# Exploring a minibinder's interface with a Leptospira PIN domain

The starting design was a 67-residue minibinder that laid two helices and the long loop between them against a PIN domain-containing protein from Leptospira. The helices covered a nonpolar patch bordered by acidic residues, while the loop reached across neighboring hydrophobic side chains.

Target sequence: MLKVLLDTNIYISAILFNGKPKVVLQDLIDEIFIGFISNEIIDEIEETLSKPKFKLPNDFIQYTISEIRSSTTIIKNKPLKEYLNLRDRDDFHILETAFSADVDFLITGDKDLLALEKIKEFRIITPDEYLRIKEELS

Starting binder sequence: QRPLTPEEARRKENFKAFLDLLDYLIKALGLGSVEEGDPDEVEFKFTPESLKIVKQAFKDYFESIKQ

Computed backbone of the complex, before any changes:
């Protein structure tokens, strides 16, 4: 069974919009793959959804966070000693989580992360690439 | 593929239904000028009246999933 990490913005896009990220989140909920997450990503999701521009009720936000926790396996990050030149990026913790969980895929729309293509044993792909790979495996 | 209890299966279906409800409400009542894209560049245009509808819809949803 595939092991997958979604970055923060994939969750946000899946929750707020009706596109390919939502299909990825639905597959995570349905246990089509094993979804890993860190408390750092959970905190970023909560912080982003709480922005006043979205006008989301607090009970919606808390329910969403609770269901994400229930659908995922929470991982404590281990230091990623490789690629230390990336340590100062805001999203370096996502790479650490992907490494710590030994994932097959990190799913993101971040062009800088996508430009890395592969780090050791995991690939960095878009939601569209995930759906294409899923279709080929079926 | 692990067996799910009925409660686990219901919880998963409830969350998916919740996401569908949010999508419907955003499109009907709150969607700004961007349908897909960067969440940092979108602002939802709920009015005080439409926000009441959204809040009531979620209140009704949460009531409906109590066991």
């Amino acid at each position: 069974m595939l092991k997958v990490l979604l970055d923060t913005n994939i969750y946000i896009s899946a929750i707020l919009f009706n596109g390919k990220p939502k299909v990825v989140l639905q597959d995570l909920i349905d246990e089509i793959f094993i979804g890993f997450i860190s408390n750092e990503i959970i905190d970023e999701i909560e912080e982003t959804l709480s922005k006043p521009k979205f006008k989301l009720p607090n009970d919606f936000i808390q329910y969403t966070i609770s269901e994400i926790r229930s659908s995922t396996t929470i991982i404590k990050n281990k230091p990623l000693k490789e690629y230390l030149n990336l340590r100062d990026r805001d999203d370096f913790h996502i790479l650490e989580t992907a490494f710590s969980a030994d994932v097959d895929f990190l799913i993101t729309g971040d062009k800088d992360l996508l430009a890395l293509e592969k780090i050791k044993e995991f690939r960095i792909i878009t939601p569209d690439e995930y759906l294409r790979i899923k279709e080929e495996l079926s | 593929q692990r067996p799910l209890t009925p409660e686990e299966a219901r919880r998963k279906e409830n969350f998916k239904a919740f996401l569908d409800l949010l999508d419907y409400l955003i499109k009907a009542l709150g969607l700004g000028s961007v349908e897909e894209g960067d969440p940092d560049e979108v602002e939802f245009k709920f009015t005080p009246e439409s926000l009441k509808i959204v809040k009531q819809a979620f209140k009704d949803y949460f009531e409906s999933i109590k066991q």

All structures and outcomes described here are computational predictions, untested by experiment. Each trial made one replacement in the reference, meaning the best design so far, and only improvements were carried forward.

## 1. Phe44Val

The binder's loop residue Phe44 rested against target Leu16 and Phe54 and shared a backbone hydrogen bond with target Lys53. Modeling suggested that, upon Phe44Val, the binder lost affinity for the target.

Of those partners, valine kept only Phe54. It was probably too short to span the surface that the ring had covered.

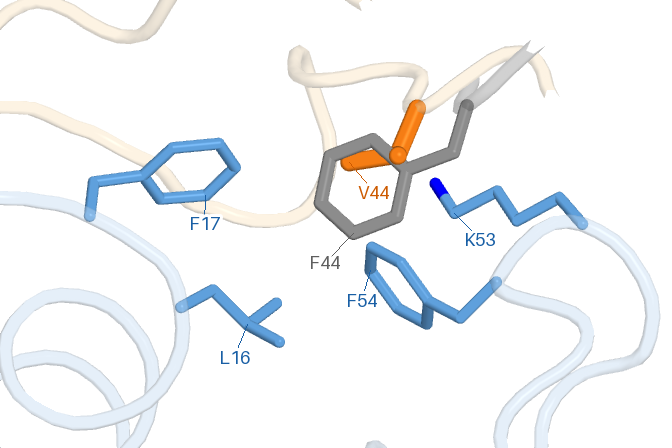
Phe44Val, with the old side chain in gray, the new one in orange, and target Leu16, Phe17, Lys53 and Phe54 in blue. Dashes in these pictures mark polar contacts in a single prediction; the description keeps to bonds found in a majority of the models.

## 2. Ser33Pro

Ser33, in the same binder loop, had no lasting contact with the target. Ser33Pro probably improved binding, according to the model, and this variant became the reference.

Proline settled against target Phe17, while binder Val34 and Glu35 formed backbone hydrogen bonds with target Asn18 and Gly19, respectively. Because proline restricts backbone rotation, it may have held this stretch in a suitable shape, outweighing contacts lost farther along the loop.

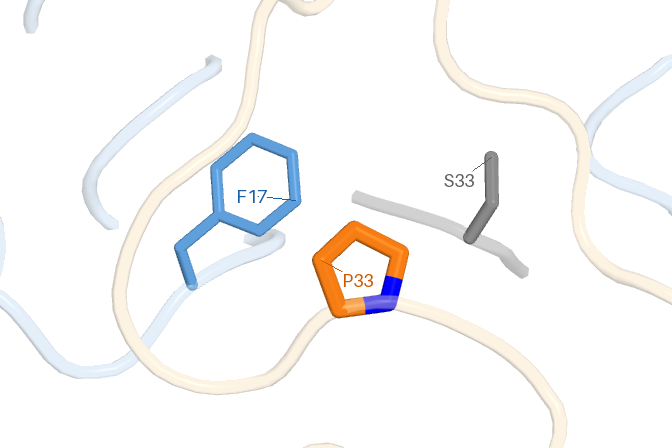
Ser33Pro beside target Phe17, with the old binder superimposed on the new pose.

## 3. Phe44Ile

In the new reference, binder Phe44 still lay against target Leu16 and Phe54. With Phe44Ile, the predicted interaction was severely undermined.

Isoleucine reached Phe54 but missed Leu16, and binder Glu35 lost its bond to target Gly19. Hydrophobicity alone apparently could not substitute for the ring's reach and flat shape.

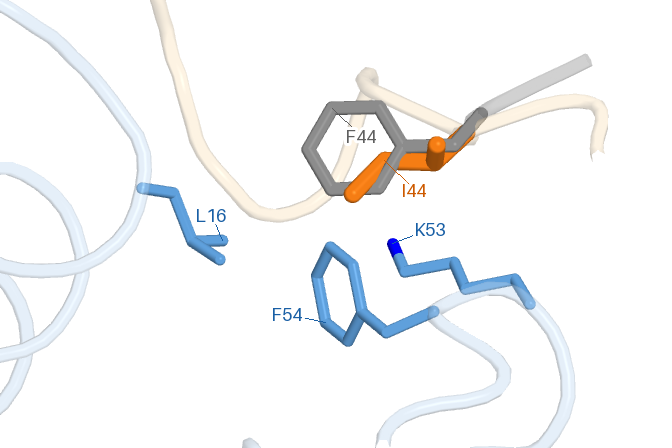
Phe44Ile with target Leu16, Lys53 and Phe54.

## 4. Asp23Val

Asp23, in the binder's first helix, touched target Asn18 and formed a salt bridge with target Lys22. The model indicated that Asp23Val left the interface about as strong as before, so the reference stood.

Valine gave up the salt bridge, kept Asn18 and added target Phe17. The new nonpolar contact may have offset the losses here and elsewhere.

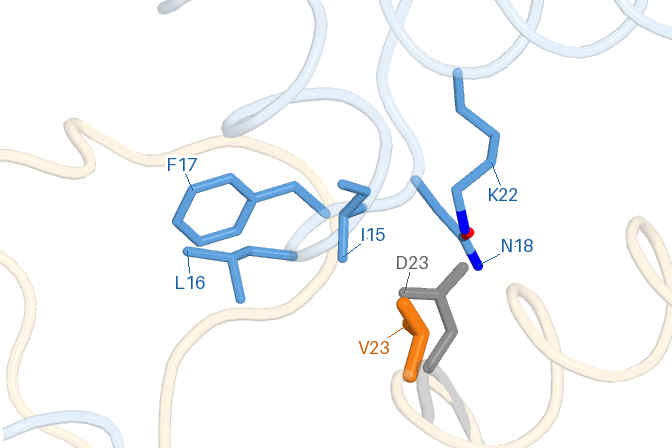
Asp23Val near target Phe17, Asn18 and Lys22.

## 5. Gly37Glu

The binder's loop residue Gly37 only grazed target Phe17. The prediction flagged Gly37Glu as probably binding more loosely than the reference.

Glutamate merely brushed target Ser13, while binder Glu35 and Pro39 lost their respective contacts with target Gly19 and Phe17. Glycine allows backbone angles that other residues disfavor, and the loop may have relied on that freedom.

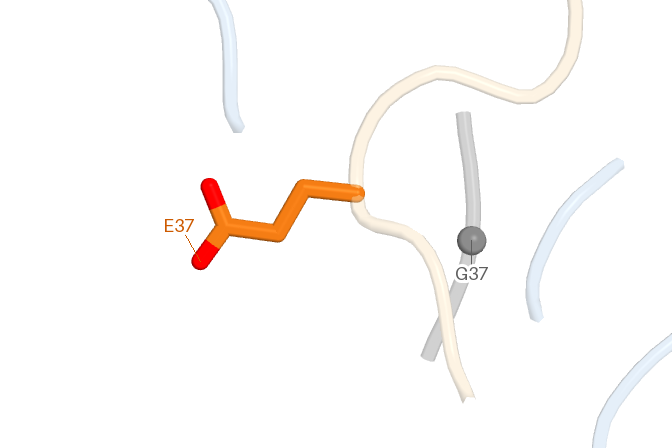
Gly37Glu, with the old binder superimposed on the new pose.

## 6. Leu19Tyr

Leu19, in the binder's first helix, nestled among target Ile15, Lys22 and Leu25. Introducing Leu19Tyr into the binder sharply lowered its predicted affinity.

The variant could not be placed reliably, so its contacts remained unknown. Plausibly, a site that suited leucine had no room for a longer, rigid ring with a polar tip.

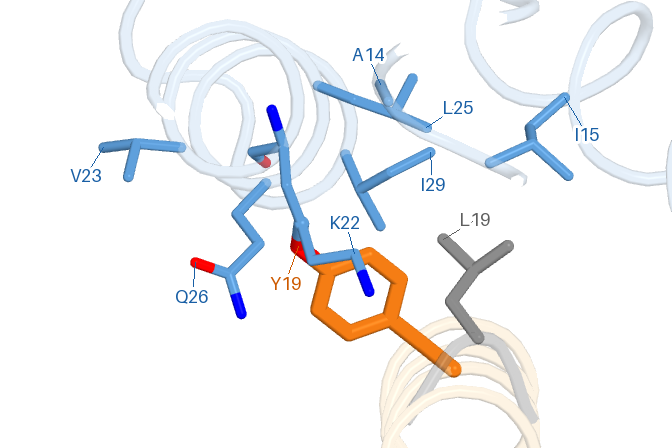
Leu19Tyr among target residues including Ile15, Lys22, Leu25 and Ile29.

## 7. Lys12Arg

Lys12, in the binder's first helix, touched target Ile29 and Glu31, hydrogen-bonding to the former's backbone and forming a salt bridge with the latter. Modeling suggested that the binder lost affinity upon Lys12Arg.

Arginine kept the packing and salt bridge but not the hydrogen bond, and binder Arg2 lost its own bridge to Glu31. Despite the conserved charge, arginine's broad tip probably fitted less well than lysine's compact amine.

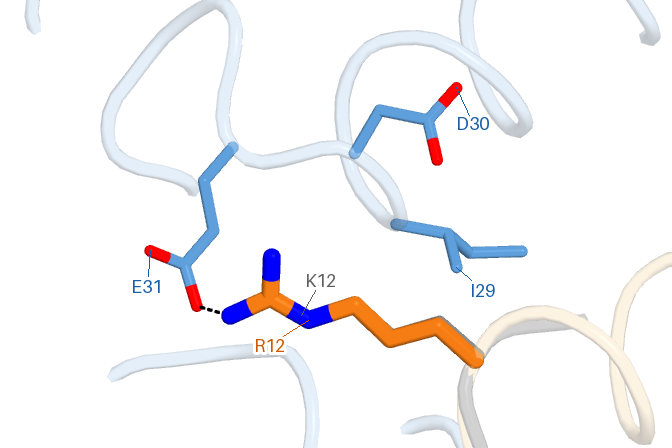
Lys12Arg with target Ile29, Asp30 and Glu31.

## 8. Phe44Val

Phe44Val was tried again, now in the binder carrying Pro33, replacing the ring that touched target Leu16 and Phe54. In the model, it greatly impaired binding.

Valine again retained only Phe54, and the loop lost contacts from Glu35 to target Gly19 and from Pro39 to target Phe17. Proline upstream apparently could not compensate for the missing aromatic anchor.

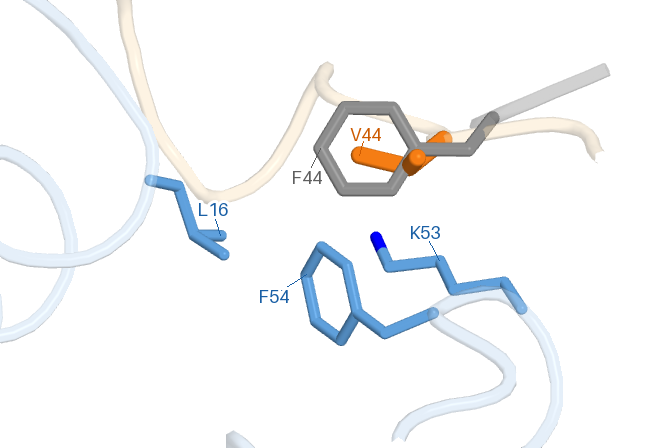
Phe44Val with target Leu16, Lys53 and Phe54.

## 9. Val42Glu

The binder's loop residue Val42 lay against target Phe17 and Phe54, with a backbone hydrogen bond to target Lys53. Due to Val42Glu, the computed interaction was undermined.

Glutamate held on to Phe17 alone. A carboxylate is costly to remove from water, and two phenyl rings probably offered little in return.

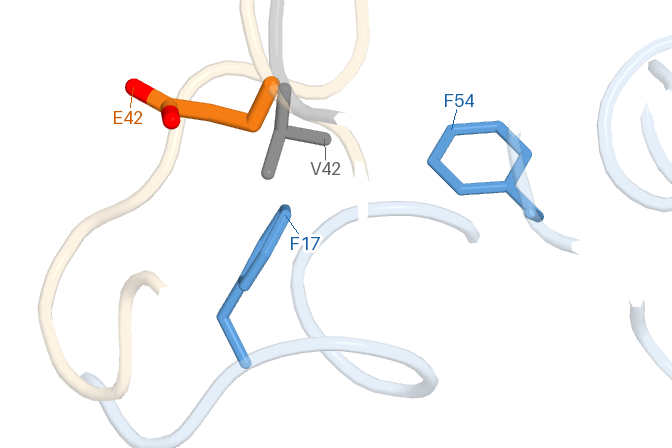
Val42Glu with target Phe17 and Phe54.

## 10. Phe18Ala

Phe18, in the binder's first helix, leaned on target Phe60 and Tyr63. The model indicated that Phe18Ala strengthened the interface, and it joined Ser33Pro in the reference.

Alanine touched only Tyr63, but the backbones of binder Asn14 and Phe15 gained hydrogen bonds to that tyrosine, while binder Tyr61 let go of it. Binder Leu19 now reached target Phe60. Removing a bulky ring may have let the helix seat more comfortably.

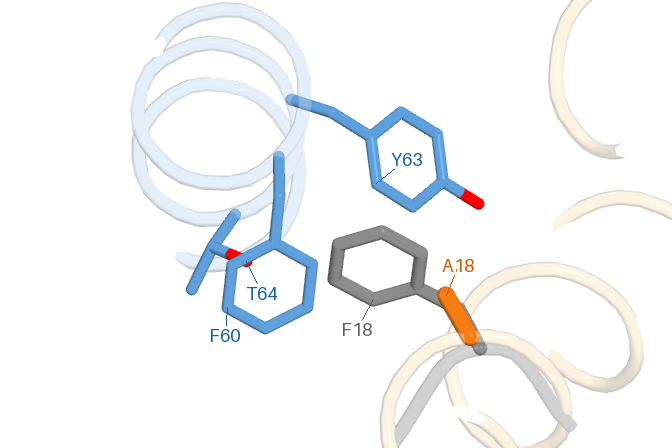
Phe18Ala with target Phe60, Tyr63 and Thr64.

## 11. Leu4Phe

Leu4, in the binder's N-terminal loop, made only glancing contact with target Glu31. Leu4Phe was flagged as probably indistinguishable from the reference in predicted binding, and was not kept.

The ring lay against target Asp30 and Glu31, while binder Lys12 lost its packing against Glu31. This acidic edge probably offered little reward for added hydrophobic bulk.

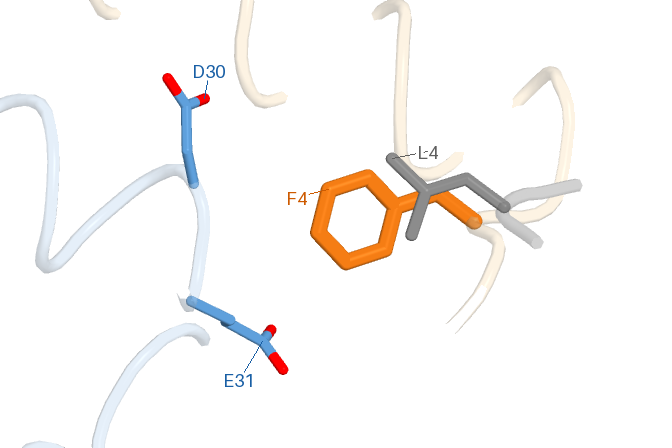
Leu4Phe with target Asp30 and Glu31.

## 12. Glu36Asp

The binder's loop residue Glu36 just skimmed target Phe17. Introducing Glu36Asp kept the predicted affinity about the same.

Aspartate found no consistent partner, suggesting that this side chain contributed little. Binder Glu35 lost its bond to target Gly19, so losing that bond did not always signal a poorer design.

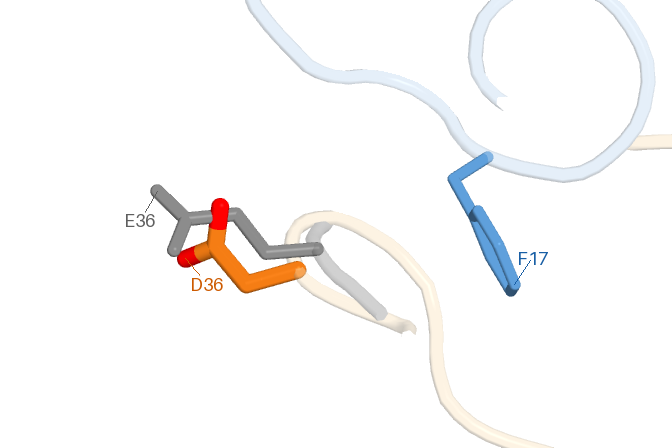
Glu36Asp beside target Phe17.

## 13. Phe15Leu

Phe15, in the binder's first helix, contacted target Ile29, Thr64, Glu67 and Ile68, and its backbone bonded to target Tyr63. Modeling suggested that, upon Phe15Leu, the binder lost affinity.

Leucine kept most of these neighbors but no longer reached Ile68, and it touched Tyr63 without the hydrogen bond. The smaller side chain probably filled this hollow less completely.

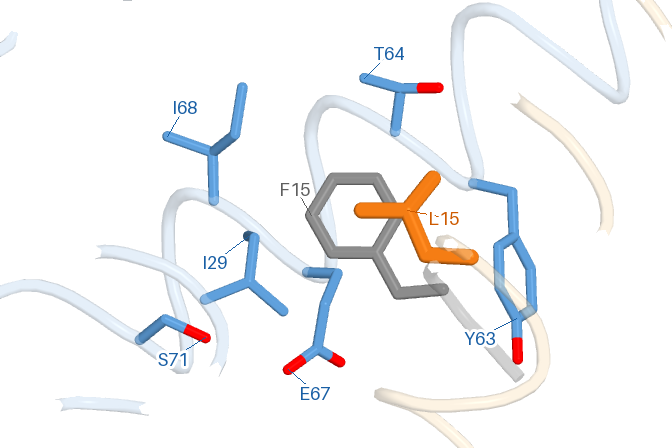
Phe15Leu with target Ile29, Tyr63, Thr64, Glu67 and Ile68.

## 14. Asp40Glu

The binder's loop residue Asp40 hydrogen-bonded through its backbone to target Lys53. Asp40Glu probably made no difference to binding, judging by the model.

Glutamate preserved both the bond and the charge. A contact made by the main chain was presumably insensitive to a slightly longer side chain.

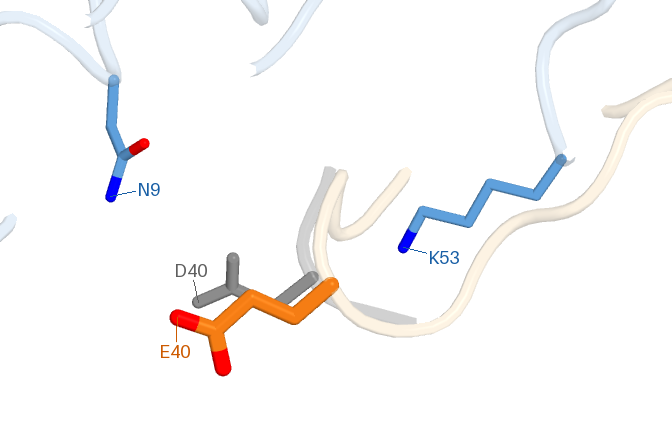
Asp40Glu with target Asn9 and Lys53.

## 15. Gly37Leu

In this reference, the binder's loop residue Gly37 lightly brushed target Ser13 and Phe17. With Gly37Leu, the modeled interaction was weakened.

Leucine made the same faint contacts, while binder Pro33, Val34 and Glu35 lost their hold on target Phe17, Asn18 and Gly19. Charged and nonpolar replacements had now both fared worse, pointing to a need for glycine's flexibility or small size.

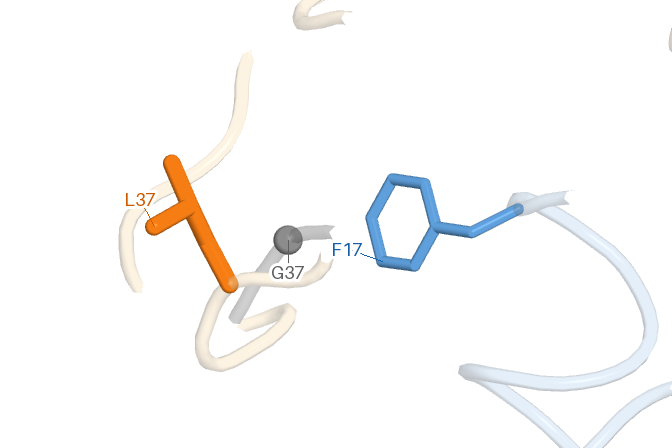
Gly37Leu beside target Phe17.

## 16. Tyr61Phe

Tyr61, in the binder's second helix, had lacked a stable target contact since Phe18Ala. The model indicated that Tyr61Phe left the strength of the interface essentially intact.

Phenylalanine did not engage the target either. With the hydrogen bond to target Tyr63 already gone, the hydroxyl was probably dispensable.

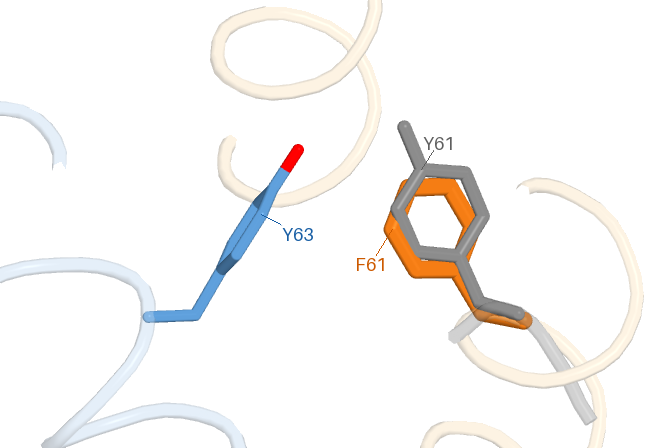
Tyr61Phe near target Tyr63.

## 17. Ile65Tyr

Ile65, near the end of the binder's second helix, rested on target Tyr63. The prediction flagged Ile65Tyr as probably looser in binding than the reference.

The new ring still touched Tyr63, but binder Leu19 parted from target Leu25, and binder Lys55 from target Pro57. The extra bulk may have nudged both helices out of position.

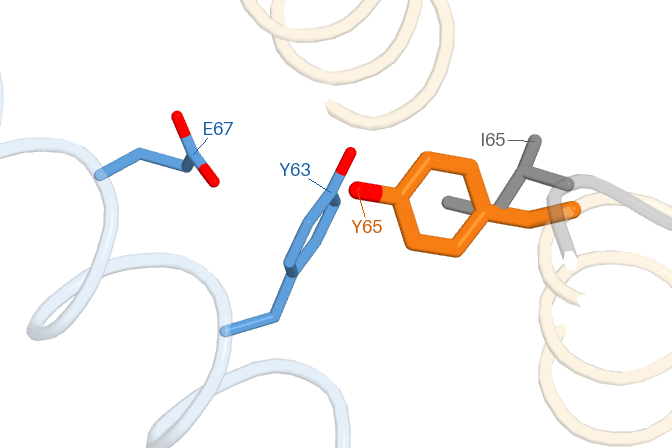
Ile65Tyr with target Tyr63 and Glu67.

## 18. Phe46Pro

The binder's loop residue Phe46 lay against target Lys55. Introducing Phe46Pro lowered the binder's predicted affinity.

Proline kept that partner, so the contacts did not explain the result. A smaller surface or an unsuitable backbone constraint might have been responsible.

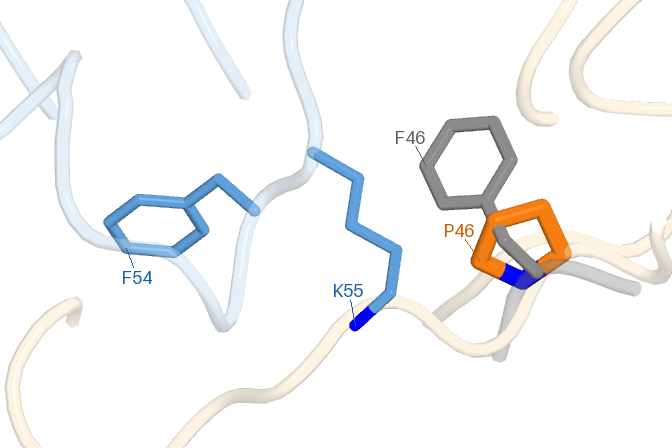
Phe46Pro with target Phe54 and Lys55.

## The best design and what the predictions favor

The best design carried Ser33Pro+Phe18Ala. It ranked far above the starting design, and its interface was predicted with confidence.

Final binder sequence: QRPLTPEEARRKENFKAALDLLDYLIKALGLGPVEEGDPDEVEFKFTPESLKIVKQAFKDYFESIKQ

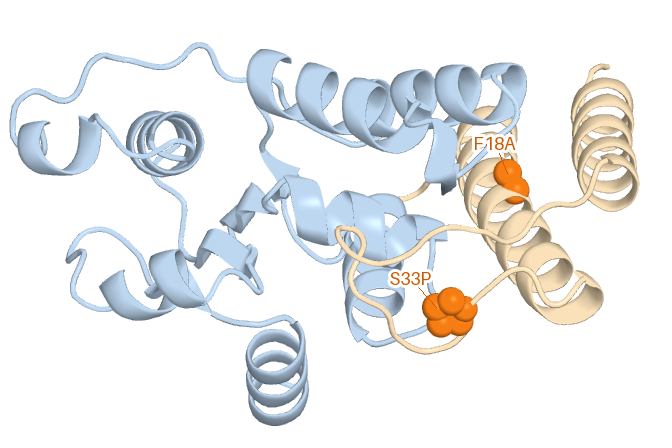
The final complex, with the target in pale blue, the binder in pale orange, and the Ser33Pro+Phe18Ala side chains as orange spheres.

On the binder's helices, the predictions favor nonpolar side chains sized to their sites: Phe15 reaching target Ile29 and Ile68, Leu19 among target Ile15, Leu25 and Phe60, and a small Ala18 and aliphatic Ile65 beside target Tyr63. At the acidic edge, they prefer lysine to arginine at binder position 12, where it engages both target Glu31 and the Ile29 backbone.

In the binder's loop, they favor Pro33 and a nonpolar Val42 against target Phe17, glycine at 37, an aromatic Phe44 spanning target Leu16 and Phe54, and phenylalanine over proline at 46.

Binder positions 4, 23, 36, 40 and 61 each tolerated the one replacement tried, without benefit. The predictions argue most strongly against putting tyrosine at 19 or trading the ring at 44 for valine or isoleucine.